A nanobody against a bacterial RidA family protein

The target was a bacterial protein of the RidA family: MQTIFTPNGPAPAGHYSQAVVHQGIVYVAGQLPFDPKDPETLPNDPGEQTRNALNNVRAILEAAGSSLSQVLQMTIYVTDIDHWPAVNTAYADIMGDHRPARAVVPVRDLKSGCLLEVQVIAAT

The starting binder was a nanobody of 116 residues: QLQLVESGGGLVQAGGSMRLSCAASGSGNFEYDGWHRQAPGKQRELVAAIHLDQSGADDSVKGRFTISRDNTKNTVYLQMNSLKVEDTAVYYCARYEDGPKYPVYWGQGTQVTVSS

In silico complex, binder last:
């Protein structure tokens, strides 16, 4: 079992790893839409937050020898299901032709007023 | 409250070396520390980061800059080798805290100037 760390992903500011790799599967920690280069910036738009969160997933997957095209399962937590149209547009643009198993789950408050969080399982 | 104080900056010739220090006061078990820099007219950027026993540097400084931590002194270091004029910037140390808000604690910054 291998833990993943990259400065290209957001700080794992707590008792967790950015990802864990075991037997060819990458388990990515929930990604909030913070920019690791400017962690105090959070866009107000749910679509832009989706792009940020998926870019964080991409950076962590690449550090693990994987990619967005190797995502097996994608879970998107949203604080309001009314965000879904903007989230889905940005998601589809980023993911392109790849269609992983996916769930969208409405939740209550996320950290720091984030509108969404993304959790990913991928192959290597 | 956590306070971070950078030291070690100054003027250095291109090709030279410099070590920055960031001393933390009132610290607990923070697990993530980073060095950021901001050049005139540019956005602040992450340079290097350390989490527990793992560390890494941005591609622009990979192989030249190394982050390390001495927990007995509650101090984080940035060793900068083979300095270039484009490394001229204010360098900030940062420490991240887990919680319902995602706070980043910043030092006041230390100027590094690389002359040709």
């Amino acid at each position: 079992m291998q833990t993943i760390f990259t400065p290209n992903g957001p700080a794992p500011a707590g008792h967790y790893s950015q990802a864990v790799v075991h037997q060819g599967i990458v388990y990515v920690a929930g990604q909030l839409p913070f920019d690791p280069k400017d962690p105090e910036t959070l866009p107000n738009d749910p679509g832009e937050q989706t792009r940020n969160a998926l870019n964080n997933v991409r950076a962590i997957l690449e550090a693990a020898g994987s990619s967005l095209s190797q995502v097996l399962q994608m879970t998107i937590y949203v604080t309001d299901i009314d965000h879904w149209p903007a989230v889905n547009t940005a998601y589809a643009d980023i993911m392109g032709d790849h269609r992983p198993a996916r769930a969208v789950v409405p939740v209550r408050d996320l950290k720091s007023g984030c509108l969404l969080e993304v959790q990913v399982i991928a192959a290597t | 409250q956590l306070q971070l104080v950078e030291s070690g900056g100054g003027l250095v010739q291109a090709g030279g070396s410099m070590r920055l220090s960031c001393a933390a006061s009132g610290s607990g078990n923070f697990e993530y520390d980073g060095w950021h820099r901001q050049a005139p007219g540019k956005q602040r950027e992450l340079v290097a980061a350390i989490h527990l026993d793992q560390s890494g540097a941005d591609d622009s400084v990979k192989g030249r800059f190394t982050i390390s931590r001495d927990n007995t002194k509650n101090t984080v270091y940035l060793q900068m080798n083979s300095l270039k004029v484009e490394d001229t910037a204010v360098y900030y140390c940062a420490r991240y805290e887990d919680g319902p808000k995602y706070p980043v604690y910043w030092g006041q910054g230390t100027q590094v100037t690389v002359s040709s």

The site consisted mostly of target loops. It took in an N-terminal stretch from Gln2 to Ser17, a segment from Phe34 to Glu40, and the pair Lys111 and Ser112. Residues are numbered sequentially along each chain, not by an antibody scheme. All structures and binding outcomes described here were computed, and none was measured.

Trial 1. The binder bearing Gln54→Met in CDR2 and Pro100→Leu in CDR3 was predicted to hold the target less well than the starting design. Neither molecule could be placed reliably on the target, so no contacts explained the difference.

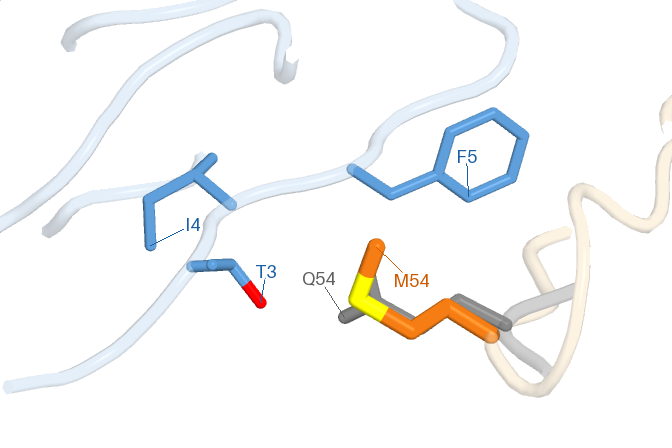
Binder Gln54→Met beside target Thr3, Ile4 and Phe5, with the old side chain gray, the new one orange and target residues blue. Dashes in these pictures mark polar contacts in a single prediction; the discussion ignores those that don't recur across predictions.

Trial 2. Together, Gln54→Arg and Pro103→Thr strengthened the modelled interaction over that of the start, and both were kept. A defined pose emerged, in which Arg54 hydrogen-bonded to target Thr3, including its backbone, and lay against Thr3 and Phe5. Thr103 in CDR3 made no lasting contact, although removing a proline may have let the loop rearrange.

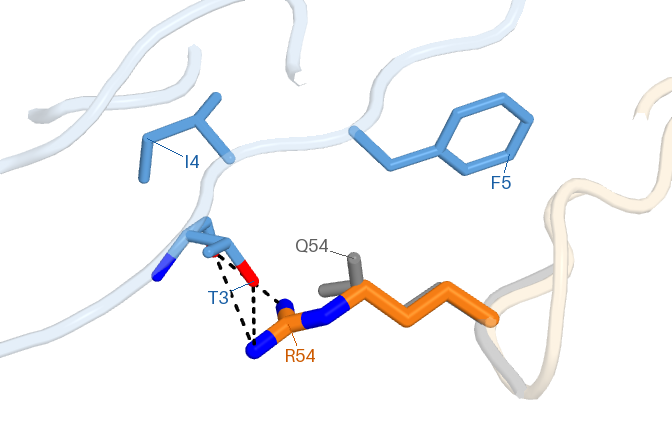
Binder Gln54→Arg beside target Thr3, Ile4 and Phe5.

Trial 3. Tyr32→Gly in CDR1, Gly56→Asn in CDR2 and Tyr102→Asp in CDR3 seemed to hurt predicted binding. In the best design so far, Tyr32 had rested on target Phe5, Ala11 and Pro12. Binder Tyr102 had hydrogen-bonded to the target's Ala11 backbone and lain among Ala13, Phe34, Pro39 and Lys111. The pose became uncertain, plausibly because two rings had left a largely nonpolar surface.

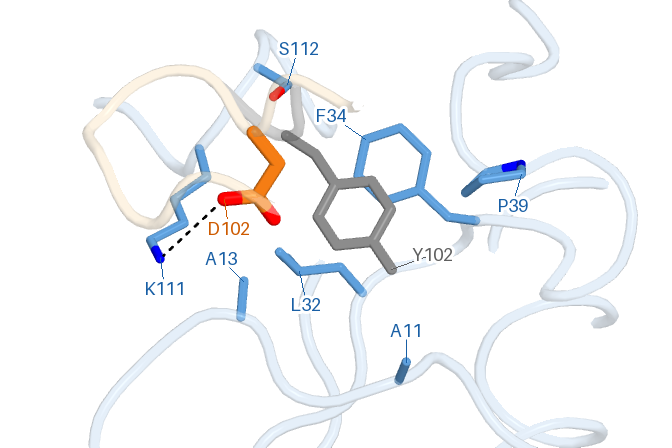
Binder Tyr102→Asp among target residues including Ala11, Ala13, Phe34, Pro39 and Lys111.

Trial 4. Computed binding strength with His51→Met and Asp98→Val was far lower than for the best design so far. His51 in CDR2 had packed against target Phe5 and Pro12, while Asp98 in CDR3 had met target Ala13 and Gly14 and formed a salt bridge with Lys111. No reliable pose remained, and either the lost ring or the lost charge could have been responsible.

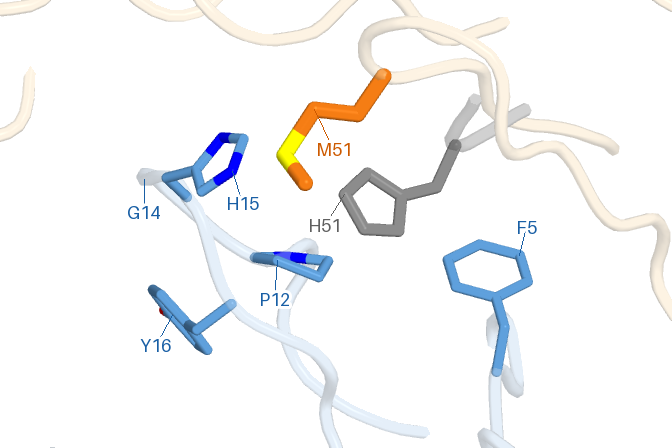
Binder His51→Met near target Phe5, Pro12, Gly14, His15 and Tyr16.

Trial 5. The combination of Ile50→Val, Arg54→Tyr and Pro100→Asp greatly hurt predicted binding. Ile50 had only grazed target Phe5, but Arg54 had bonded to target Thr3, and Pro100 had shared a backbone-to-backbone hydrogen bond with target Ser112. The variant could not be placed with confidence. Proline's rigidity may have helped to present that backbone, although its effect was not isolated.

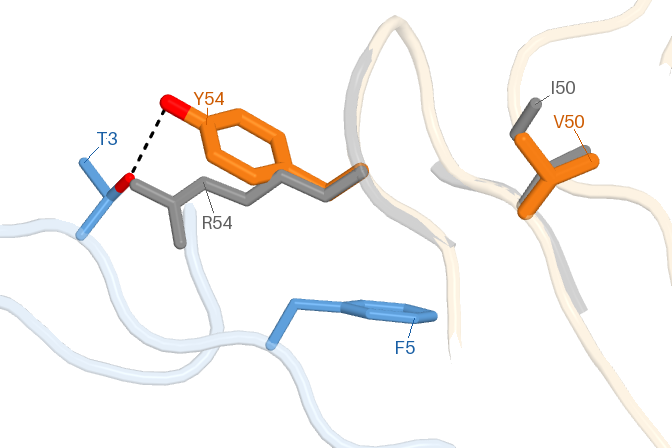
Binder Arg54→Tyr and Ile50→Val beside target Thr3 and Phe5.

Trial 6. With Ala57→Ile and Pro100→Tyr, expected affinity worsened. Ala57 in CDR2 had lightly touched target Pro7, and Pro100 had supplied the bond to target Ser112. Both replacements added bulk, but without a dependable pose, crowding could not be distinguished from altered loop shape.

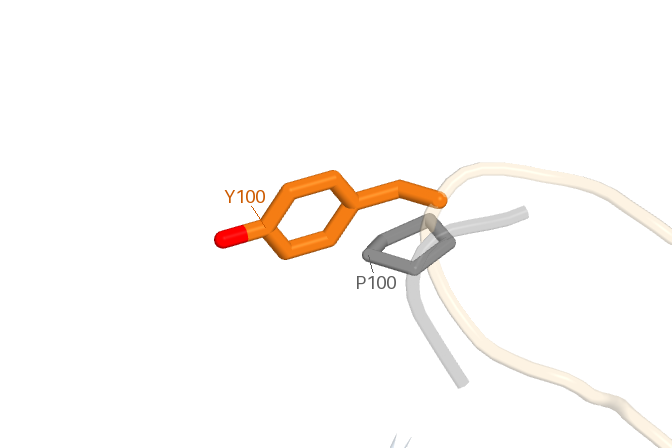
Binder Pro100→Tyr, with no target residue near enough to be drawn.

Trial 7. The binder bearing Asn29→Thr, Arg54→Gln and Lys101→Glu was predicted to hold the target better than the best design so far, and replaced it. Lys101 in CDR3 had only brushed target Lys111 and Ser112, whereas Glu101 hydrogen-bonded to Ser112. Removing a positive charge near Lys111 may also have helped. Gln54 kept the hydrogen bonds to target Thr3 but no longer packed against it, and position 29 in CDR1 still made no stable contact.

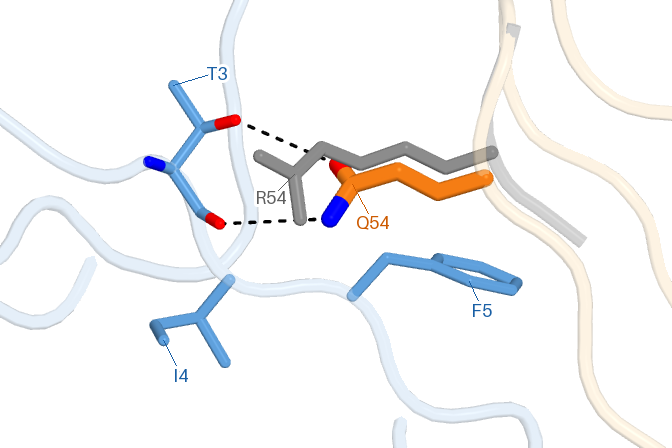
Binder Arg54→Gln beside target Thr3, Ile4 and Phe5.

Trial 8. Glu31→Asp, Asp58→Glu and Gly99→Glu, one in each CDR, appeared to impair modelled binding. Position 31 remained marginal, but lengthening Asp58 cost its salt bridge with target Lys37 despite conserving the charge. Gly99's backbone bond to target Lys111 disappeared, as did Pro100's to Ser112. Binder Asp98 gained backbone bonds to target Ala13 and Lys111, suggesting that CDR3 had shifted.

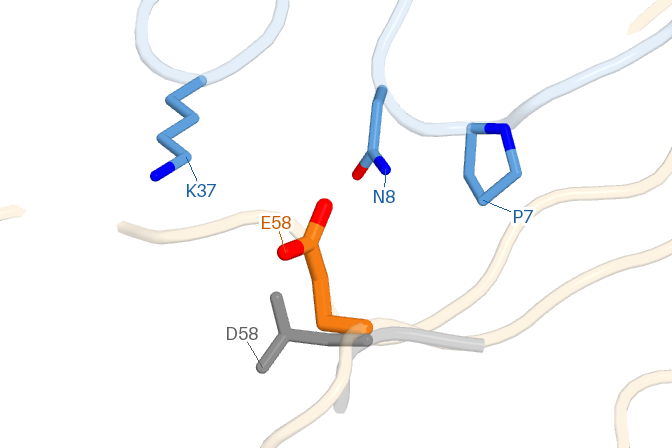
Binder Asp58→Glu near target Pro7, Asn8 and Lys37.

Trial 9. Predicted binding strength with Ala49→Met, Glu101→Tyr and Val104→Trp fell below that of the best design so far. Met49 in CDR2 packed more fully, against target Phe5, Pro7 and Ala11, but binder Tyr32 lost its hold on Phe5 and Pro12, perhaps displaced by it. Tyr101 touched target Ser112 without the hydrogen bond, and Trp104 met target Pro39 and Glu40 as valine had. New bonds from binder Glu31 and His51 to the target backbone evidently did not compensate.

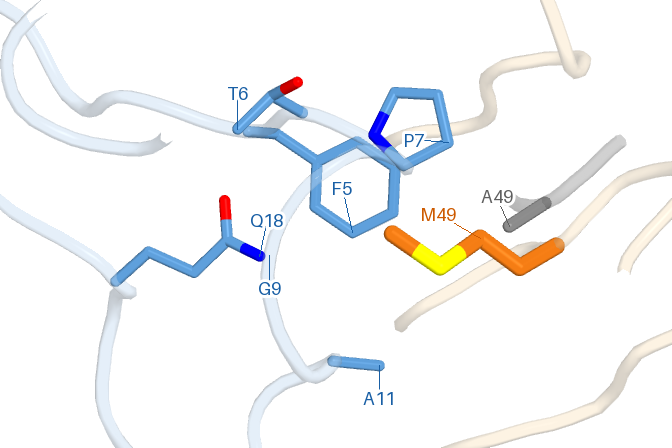
Binder Ala49→Met among target residues including Phe5, Pro7 and Ala11.

Trial 10. The mutations Tyr32→Leu, Ala57→Phe and Asp98→Glu severely hurt computed binding and left no trustworthy pose. Leucine lacked the flat ring that had covered target Phe5, Ala11 and Pro12. Glutamate lengthened a side chain lying against target Ala13 and Gly14, and phenylalanine added bulk near Pro7. Any of these could have spoiled the fit.

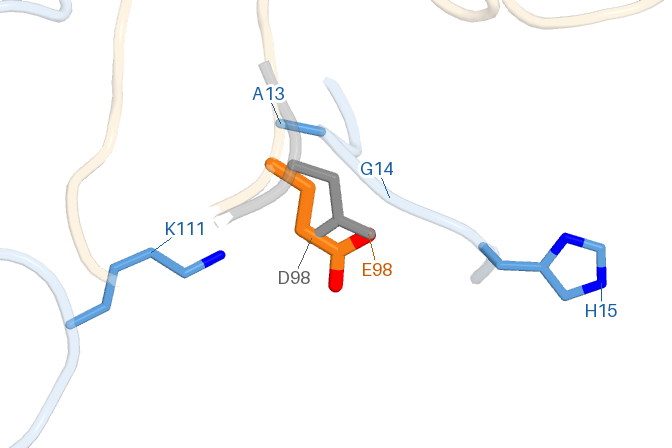
Binder Asp98→Glu near target Ala13, Gly14, His15 and Lys111.

Trial 11. After His51→Tyr, Ser55→Gly and Pro100→Gln, predicted affinity worsened sharply, and the pose was unresolved. Ser55 had scarcely reached target Phe5, so the likelier causes were disturbance of His51's packing against target Phe5 and Pro12, or of Pro100's backbone bond to Ser112.

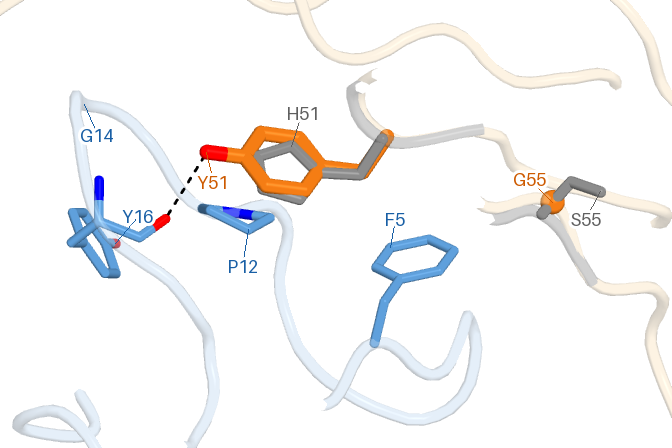
Binder His51→Tyr and Ser55→Gly near target Phe5, Pro12, Gly14 and Tyr16.

Trial 12. With Ala49→Ser and Tyr96→Val, expected affinity was roughly maintained, and the mutations were not adopted. Serine skimmed target Phe5 and Pro7 as alanine had. Val96 in CDR3 retained contact with target Ala11 and exchanged Pro39 for Ala13, suggesting that a smaller nonpolar group could serve there.

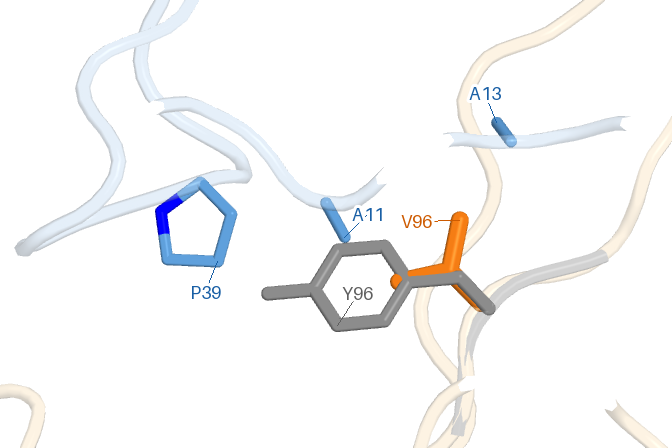
Binder Tyr96→Val near target Ala11, Ala13 and Pro39.

Trial 13. The binder bearing Asp33→Ile and Gln54→Arg was predicted to bind more tightly than the best design so far, and both mutations were carried forward. Arg54 regained packing against target Thr3 and kept the hydrogen bonds. Position 33 in CDR1 had no persistent target contact before or after, so any contribution was presumably indirect. Binder Tyr96 gained contact with target Ala13, while Val104 and Trp106 drew away from target Pro39.

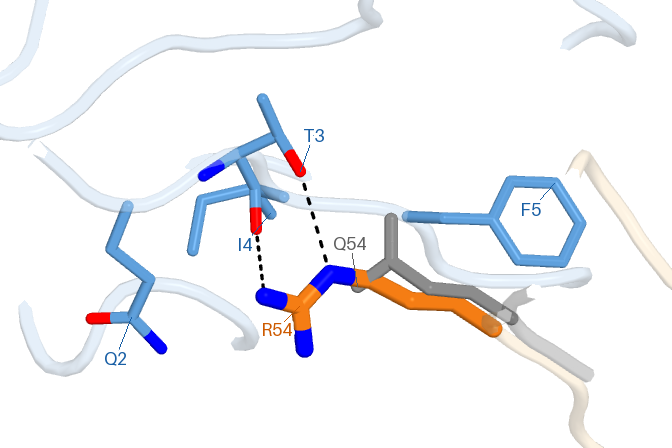
Binder Gln54→Arg beside target Gln2, Thr3, Ile4 and Phe5.

Trial 14. The net effect of Gly56→Ala, Pro100→Leu and Tyr102→Phe was a much weaker modelled interaction. Phe102 preserved the ring's packing but, lacking the hydroxyl, lost the bond to the target's Ala11 backbone. Binder positions 100 and 102 also lost their backbone bonds to target Ser112. Closer packing of Ala56 against target Phe5 and Pro7, and a renewed salt bridge from Asp98 to target Lys111, apparently could not offset these losses.

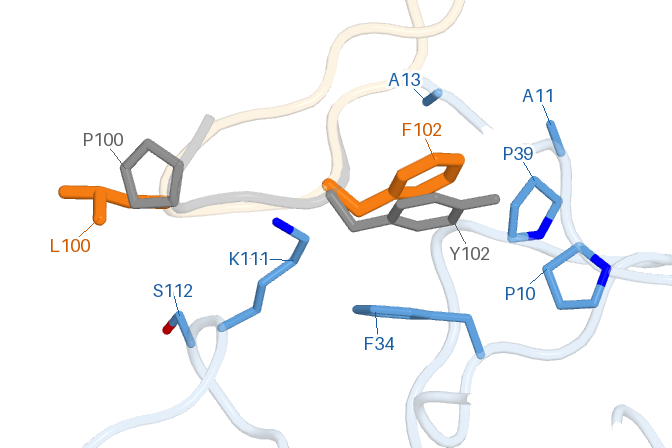
Binder Tyr102→Phe and Pro100→Leu among target residues including Ala11, Phe34, Lys111 and Ser112.

Trial 15. Tyr32→Ile, His51→Ile and Asp98→Tyr seemed to damage predicted binding badly, and no credible pose was found. Both rings that had bordered target Phe5 and Pro12 gave way to branched side chains, while a bulky ring replaced the aspartate beside target Gly14. Hydrophobicity was probably no substitute for shape.

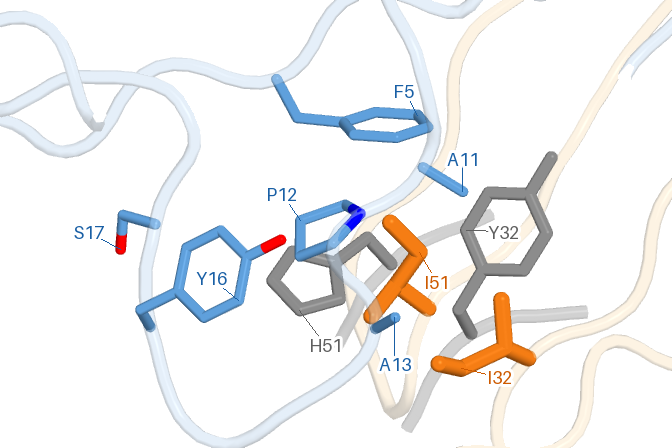
Binder His51→Ile and Tyr32→Ile near target residues including Phe5, Ala11 and Pro12.

Trial 16. Computed binding strength with Ser55→Trp and Tyr102→Val was lower than for the best design so far. Despite its size, Trp55 only grazed target Phe5. Val102 kept contact with target Phe34 and the backbone bond to Ser112, but lost Ala11, Ala13 and Lys111, probably for lack of reach and a hydroxyl. Binder Gly99 also lost its bond to Lys111.

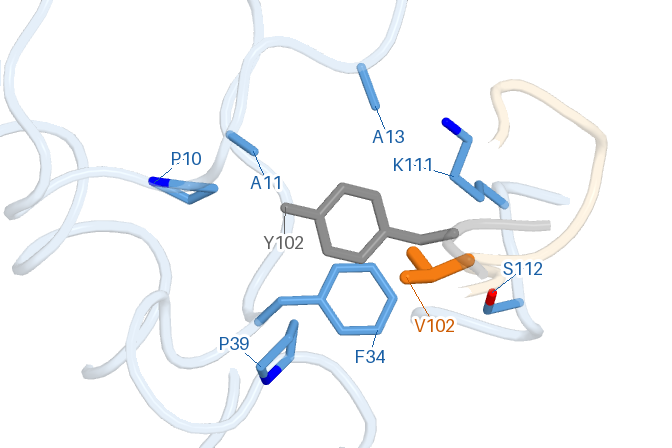
Binder Tyr102→Val among target residues including Ala11, Ala13, Phe34 and Ser112.

The best design overall came from trial 13 and differed from the start by Asn29→Thr, Asp33→Ile, Gln54→Arg, Lys101→Glu and Pro103→Thr. It was predicted to bind far better than the start, although its interface was modelled with only moderate confidence.

Its sequence was: QLQLVESGGGLVQAGGSMRLSCAASGSGTFEYIGWHRQAPGKQRELVAAIHLDRSGADDSVKGRFTISRDNTKNTVYLQMNSLKVEDTAVYYCARYEDGPEYTVYWGQGTQVTVSS

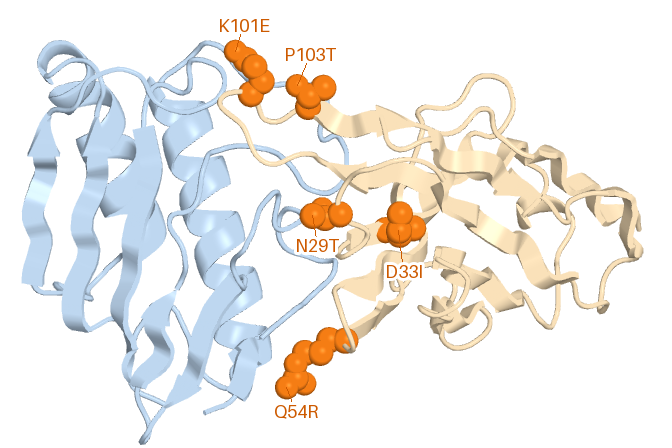
The final complex, with the target pale blue, the binder pale orange and side chains that differ from the start as orange spheres.

The predictions favored a binder with rings at Tyr32 and His51 against target Phe5 and Pro12, and a long hydrogen-bonding residue, arginine or glutamine, at position 54 beside target Thr3. In CDR3 they favored a compact Asp98, the Gly99 and Pro100 backbone bonded to target Lys111 and Ser112, glutamate at 101, and Tyr102 both packing and bonding to target Ala11. At the margins, binder Leu46 met target Pro7, and Val104 and Trp106 met Glu40, while position 96 tolerated valine. The changes to avoid were replacing the rings at 32, 51 and 102, disturbing residues 98 to 100, and adding bulk at 49 or 57. Because every trial combined mutations, each of these preferences remained an inference.